Engineer: What surface of the target does the binder cover?

Analyst: It covers mostly loops, with some strand and the edge of a helix, on a bacterial fatty-acid oxidation protein subunit alpha, possibly just one domain of it. An acidic, polar stretch lies beside a hydrophobic one. Every structure and outcome here is computed by a prediction model, not measured.

Engineer: The target sequence is MESKINYETCIKKILSEYSNYKTEWSDIKLIFDDDRKHYLIVRVGWYNQKRIHTCLIHIDVCGDTIIIQENNTENLIDIELVKLGVSKDKITFGFLPPEIQQH

The starting binder, a nanobody, is QVQLQESGGGLVQAGGSLRLSCAVSGISFRLSKMYWYRQAPGKQRELVAIILIGGRPYYADSAKGRFTISRDNTKNTVYLQMDNLKPEDTAVYYCNAERFSVHYWGQGTQVTVSS

Backbone model:
């Protein structure tokens, strides 16, 4: 099947699995903006008088490219996307400085 | 308190090799992105290599094919193996750890490559 790969569907499928990362003291917010193609996982909560508010994963779709803007997990999001059929050369890492060549 | 301690620098002849180490404490090393930078006298600090949380490495063009970054999460240590060294590699080499977009720096280790 040579059907197109819907990046947004693949991204949301992967990120939706992170809802199970909630803890007794924190929730996981899935923030999916299909209009601007921004997809985020944010942990929010309180632990022992300390505020928990952090971006675990941030992925953008820009044209024909998926940009992993942030990944603060051990999971290799680019490999998970490739397993769903996304071409490796369409995935970049936004947190790598421009002088690093991602080829 | 976060601490990064580089070691393994020194004087070496061109064509030689050095292995830098950076021991990290005070943060979760396993969940940190790790970087090597360098700065030659009178030049801007430049990135040399990155190793991601999952262990995937990336290199600046100047380092590709000659340098290898690696990490050992059981020792909380990142390494830079530098082979086929050139006088242009002479610089202070800095270890950097990033967790949740906050960067922590070591004090650096001098590498001097003589011709």
């Amino acid at each position: 099947m040579e059907s197109k790969i819907n990046y947004e569907t693949c991204i949301k499928k992967i990120l939706s699995e992170y809802s199970n990362y909630k803890t007794e003291w924190s929730d996981i917010k899935l923030i999916f903006d299909d209009d601007r193609k921004h997809y985020l996982i944010v942990r929010v909560g309180w632990y022992n008088q300390k505020r928990i508010h952090t971006c675990l994963i941030h992925i953008d779709v820009c044209g024909d490219t998926i940009i992993i803007q942030e990944n603060n997990t051990e999971n290799l999001i680019d490999i998970e996307l490739v397993k769903l059929g996304v071409s490796k050369d369409k995935i970049t890492f936004g947190f790598l400085p421009p002088e690093i060549q991602q080829h | 308190q976060v601490q990064l301690q580089e070691s393994g620098g020194g004087l070496v002849q061109a064509g030689g090799s050095l292995r830098l180490s950076c021991a990290v404490s005070g943060i979760s090393f396993r969940l940190s992105k790790m970087y090597w930078y360098r700065q030659a006298p009178g030049k801007q600090r430049e990135l040399v290599a990155i190793i991601l949380i999952g262990g995937r490495p990336y290199y600046a063009d100047s380092a590709k094919g000659r340098f290898t970054i690696s990490r050992d999460n059981t020792k909380n240590t990142v390494y830079l193996q530098m082979d086929n060294l050139k006088p242009e590699d002479t610089a202070v080499y800095y270890c950097n750890a990033e967790r949740f977009s906050v960067h922590y720096w070591g004090q650096g280790t001098q590498v001097t490559v003589s011709s």

Numbering runs sequentially along each chain, without an antibody scheme. What happens with G54P and R56K in the binder's CDR2?

Analyst: G54 only grazes target E74 and L76, while R56 forms a salt bridge with target D78. Predicted affinity falls, and the model cannot place the binder reliably. Proline may strain the loop, or lysine may reach D78 less well, but the two effects cannot be separated.

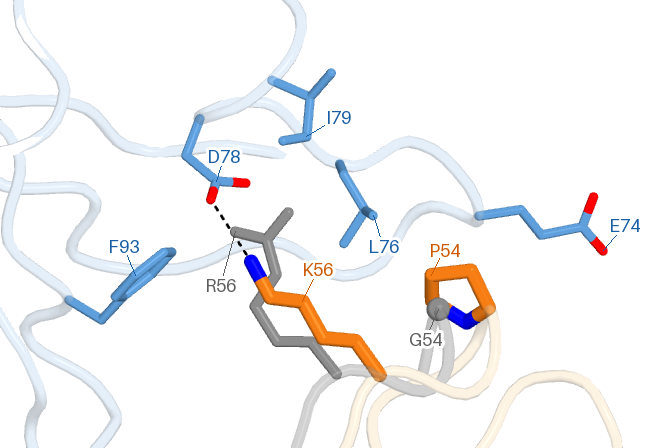
R56K and G54P near target E74, L76, D78, I79 and F93, with old side chains gray, new ones orange and target residues blue. The close-ups each come from a single predicted structure, whose polar contacts are dashed; the description keeps to bonds found in a majority of the models.

Engineer: What about I50L, also in CDR2?

Analyst: I50 rests against target L96 and P97. Predicted affinity holds about level. Leucine keeps L96 but loses P97, and binder R56 picks up target L76. A similarly sized hydrophobic residue seems tolerated, but the starting design remains the best so far.

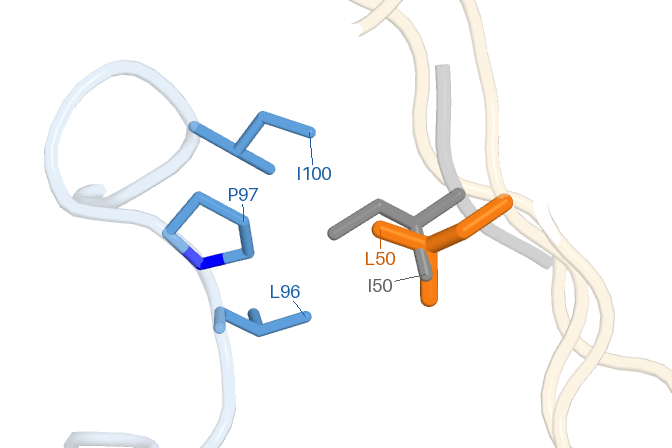
I50L beside target L96, P97 and I100.

Engineer: And K33S with Y59W?

Analyst: In CDR1, K33 makes a salt bridge to target E70, hydrogen-bonds to N72 and lies against F95. Y59, in CDR2, just brushes target I100 and Q101. The pair lowers predicted affinity and leaves the binding position uncertain. Short, neutral serine is a plausible cause, though tryptophan may contribute.

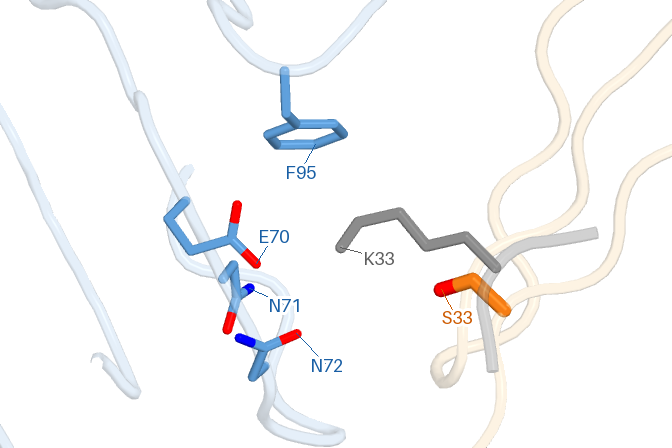
K33S with target E70, N71, N72 and F95.

Engineer: How does a candidate with L52F and Y59F fare?

Analyst: L52, in CDR2, leans on target F95, and Y59 has only its marginal contacts. Predicted affinity drops, with no dependable placement. A ring at 52 might crowd F95, but neither mutation is isolated.

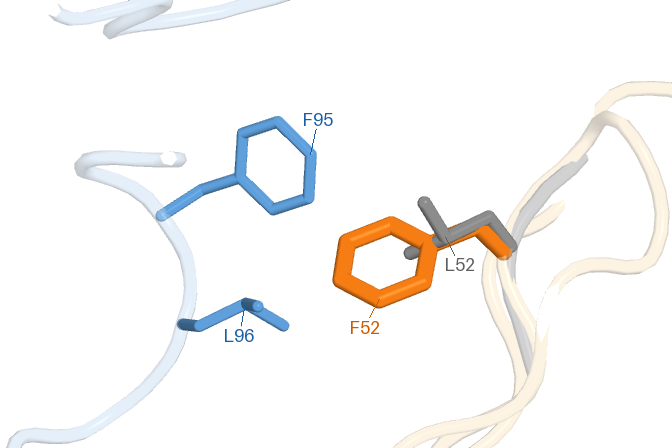
L52F, laid onto the earlier design's pose, near target F95 and L96.

Engineer: What does L31Q do?

Analyst: L31, in CDR1, sits against target E74. Predicted affinity is essentially unchanged. Glutamine makes no lasting contact, while binder R56 again gains target L76. The leucine contact therefore looks dispensable, though the mutation is not carried forward.

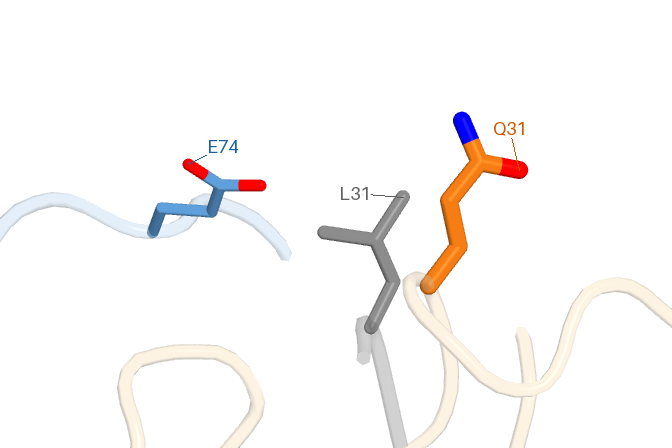
L31Q next to target E74.

Engineer: Suppose I50Y is combined with Y59F.

Analyst: I50 touches target L96 and P97, and Y59 skims I100 and Q101. This candidate loses predicted affinity, and its docking is unresolved. Tyrosine may be too bulky where leucine fits, although Y59F could also be responsible.

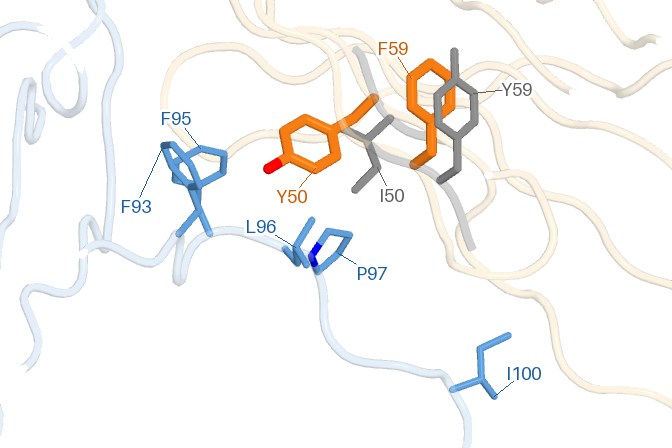
I50Y and Y59F with target F93, F95, L96, P97 and I100.

Engineer: What about K33D alone?

Analyst: It replaces the lysine that pairs with target E70 and touches N72 and F95. Predicted affinity falls, and no trustworthy complex emerges. Aspartate probably both removes the salt bridge and repels E70, which already has the binder's acidic E98 nearby. With the serine result, this suggests that position 33 needs a long, positive side chain.

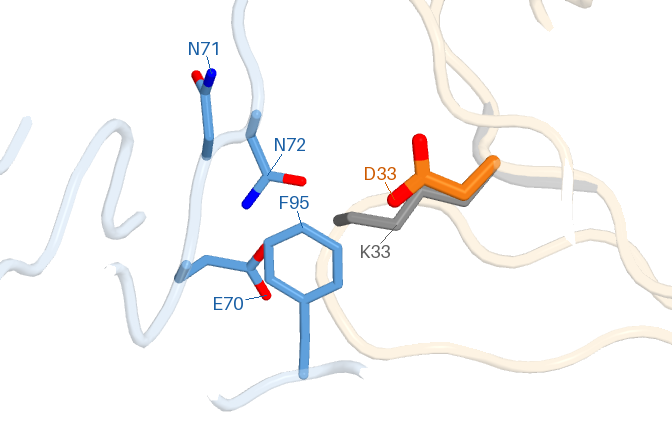
K33D, laid onto the earlier design's pose, facing target E70, N71, N72 and F95.

Engineer: And I50W together with I53Q?

Analyst: I50 meets target L96 and P97, while I53, also in CDR2, lies along N72 and E74. Predicted affinity declines, and the model settles on no clear arrangement. Excess bulk at 50 would fit the tyrosine result, but losing isoleucine's packing at 53 could matter as much.

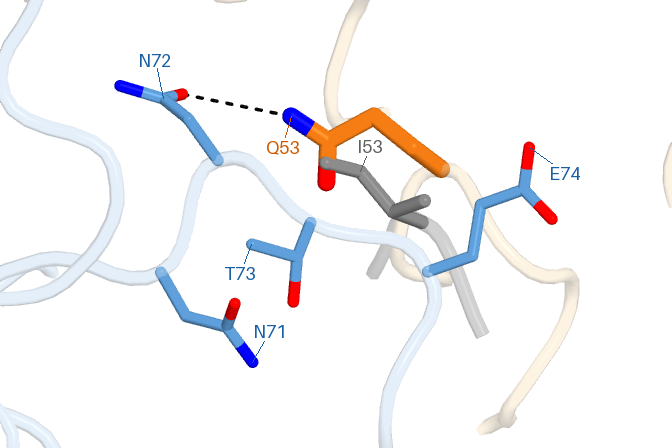
I53Q near target N71, N72, T73 and E74.

Engineer: What comes of L31H and G54Y?

Analyst: L31 contacts target E74, and G54 hardly reaches E74 and L76. Together the mutations reduce predicted affinity, leaving the pose in doubt. Since position 31 tolerates glutamine, the large ring at 54 is a suspect, but histidine is not cleared.

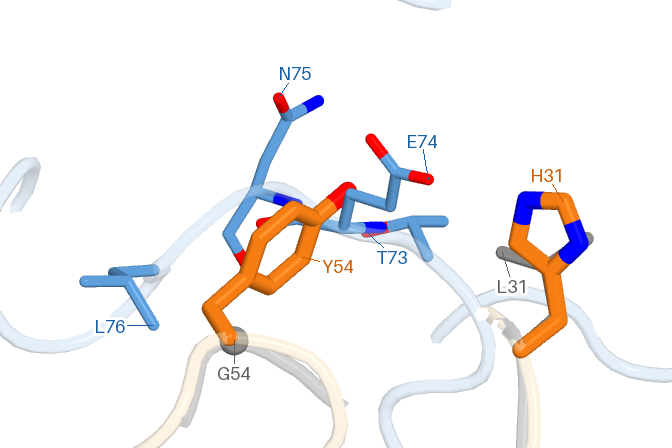
G54Y and L31H, laid onto the earlier design's pose, with target T73, E74, N75 and L76.

Engineer: What about G54Q alone?

Analyst: Glycine offers only that faint contact with target E74 and L76. Predicted affinity rises sharply, making this the best design so far. Glutamine hydrogen-bonds to the backbone of target T73 and nestles against E74 and L76, although binder K33 loses its hydrogen bond to N72. A flexible side chain with an amide tip probably fills unused space and satisfies the loop's backbone in a way proline and tyrosine may not.

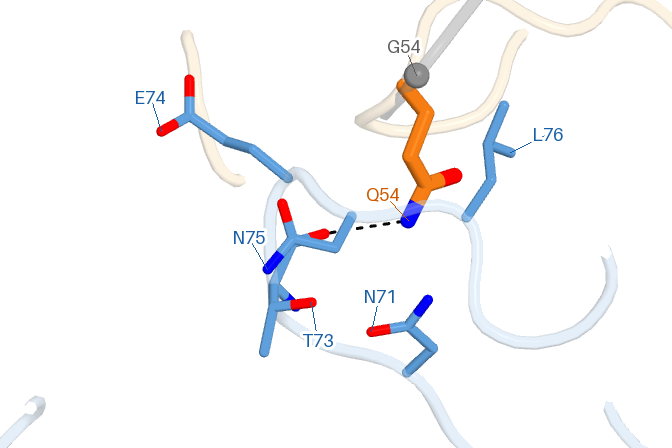
G54Q alongside target N71, T73, E74, N75 and L76.

Engineer: With Q54 in place, what does L52P do?

Analyst: L52 supplies hydrophobic contact with target F95. Predicted affinity falls steeply, and the binder has no reliable position. Proline likely shortens the reach to F95 and may distort CDR2, which carries several contact residues.

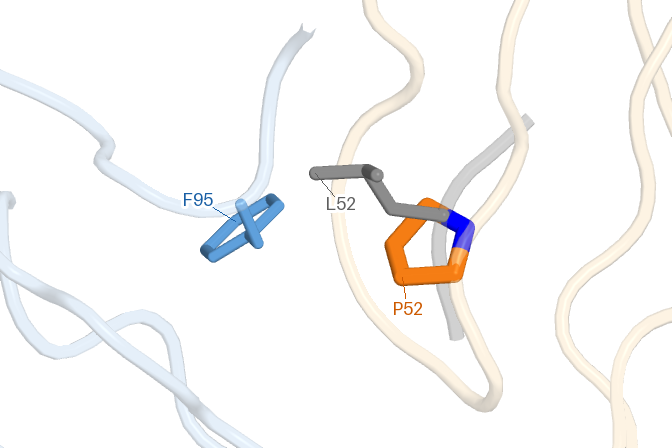
L52P beside target F95.

Engineer: And R30A, in CDR1?

Analyst: R30 lies against target E74 and forms a salt bridge with it. The loss in predicted affinity is large. Alanine makes no persistent contact, and binder L31 and I53 also lose E74, though I50 gains target I100. The arginine appears to hold E74 where its neighbours can reach it.

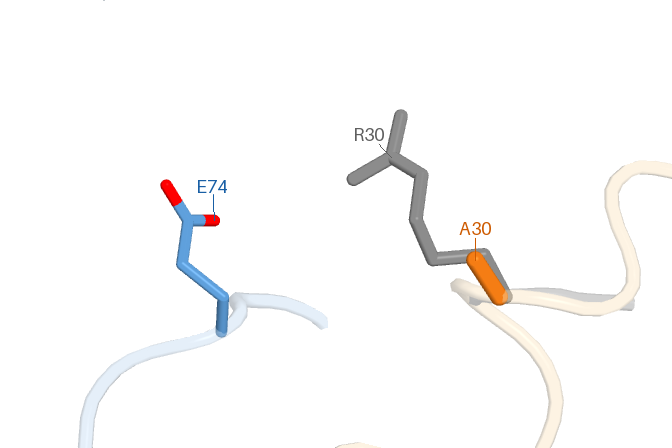
R30A near target E74.

Engineer: How about F100W, in CDR3?

Analyst: Binder F100 rests on target T54 and N72. Predicted affinity goes down. Tryptophan touches the same two residues, so the contacts do not explain the fall.

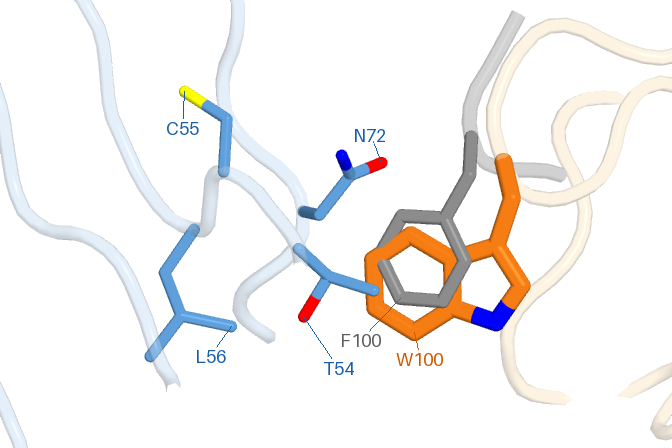
F100W with target T54, C55, L56 and N72.

Engineer: What happens with K33R and S101G?

Analyst: K33 now pairs with target E70 and touches F95, while S101, in CDR3, is at the fringe of E70. Predicted affinity rises substantially, and both mutations join the best design so far. Arginine keeps both of lysine's contacts, glycine has no consistent partner, and binder Q54 adds a hydrogen bond to the backbone of target N75. Arginine's broad, charged tip may suit E70 better, or glycine may let CDR3 relax. Neither can be credited alone.

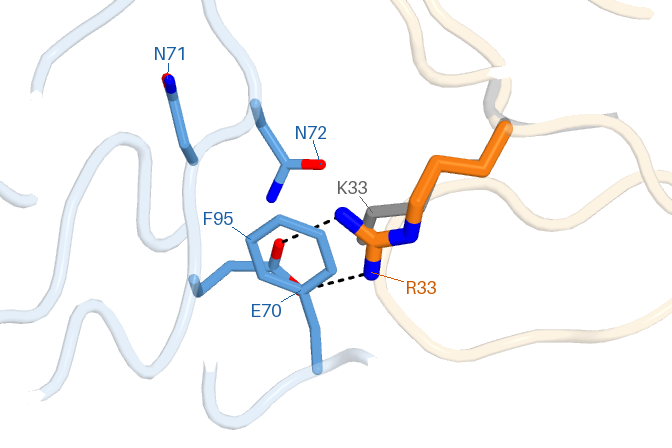
K33R facing target E70, N71, N72 and F95.

Engineer: From there, what about L52P with F100Y?

Analyst: L52 contacts target F95, and F100 contacts target T54 and N72. Predicted affinity plunges, with no credible docking. L52P already causes a large fall by itself, so this says little about tyrosine.

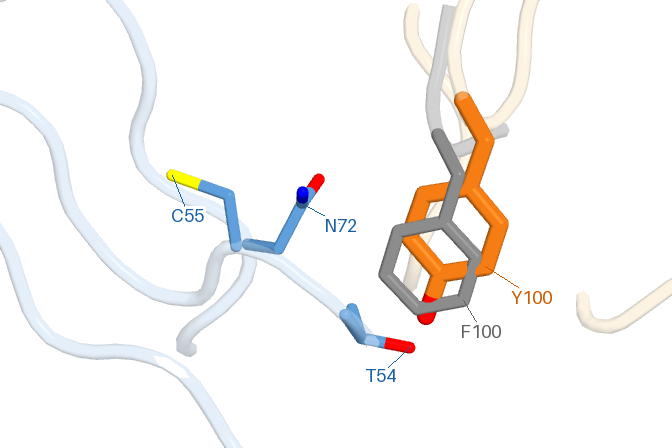
F100Y near target T54, C55 and N72.

Engineer: What does R30N do?

Analyst: It removes the arginine that is salt-bridged to target E74. Predicted affinity falls a long way. Asparagine scarcely reaches E74, and binder L31 and I53 lose it just as they do with alanine. Polarity alone seems unable to replace arginine's length and charge.

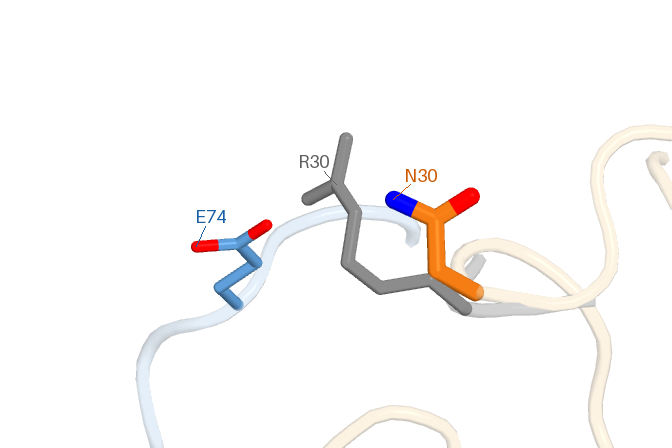
R30N next to target E74.

Engineer: And R33K with Q54G?

Analyst: R33 engages target E70 and F95. Q54 hydrogen-bonds to the backbone of target T73 and N75 and touches E74, N75 and L76. Reverting both lowers predicted affinity greatly. Lysine keeps the E70 salt bridge and regains N72 but loses F95, while glycine holds no stable contact. Losing Q54 probably matters, given its earlier effect alone, and the remaining S101G does not make up for the two reversions.

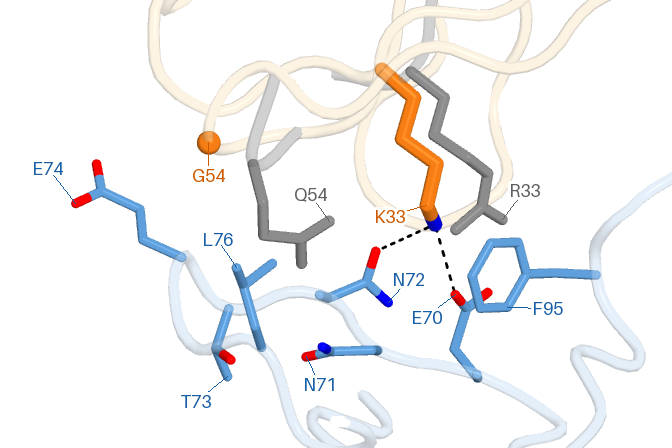
R33K and Q54G with target E70, N71, N72, T73, E74, L76 and F95.

Engineer: Which design is best overall?

Analyst: The one carrying K33R, G54Q and S101G. Its predicted affinity is far above the start's, and its interface is modelled with confidence.

Its sequence is QVQLQESGGGLVQAGGSLRLSCAVSGISFRLSRMYWYRQAPGKQRELVAIILIQGRPYYADSAKGRFTISRDNTKNTVYLQMDNLKPEDTAVYYCNAERFGVHYWGQGTQVTVSS

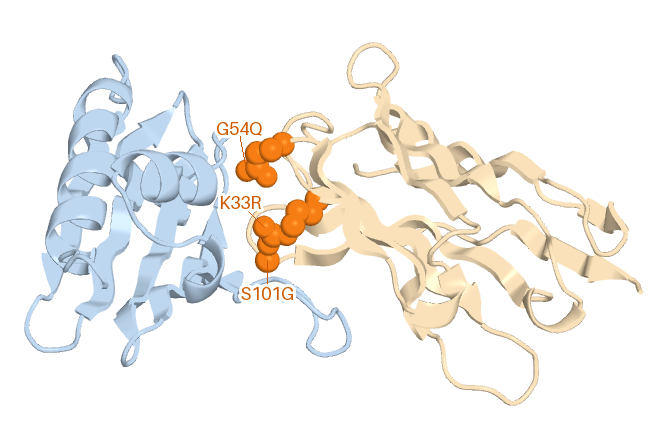
The whole final complex, with the target pale blue, the binder pale orange and side chains that differ from the start as orange spheres.

Engineer: So what does this target want from a binder?

Analyst: The predictions favor long, positive side chains facing its acids: binder R30 at target E74, R33 at E70 and R56 at D78, though 56 is never changed alone. They also favor glutamine at binder position 54, bonding to the backbone of target T73 and N75.

On the hydrophobic side, they favor keeping the binder's aliphatic I50 and L52 against target P97 and F95. Binder L47 and Y58 also cover that stretch, but are never varied. Phenylalanine is preferred to tryptophan at binder position 100, while 31 accepts glutamine.

The predictions argue against short, neutral residues at 30, an acid at 33 and proline at 52. Aromatic rings at 50, 52 and 54 also look unfavorable, but that evidence comes only from paired mutations.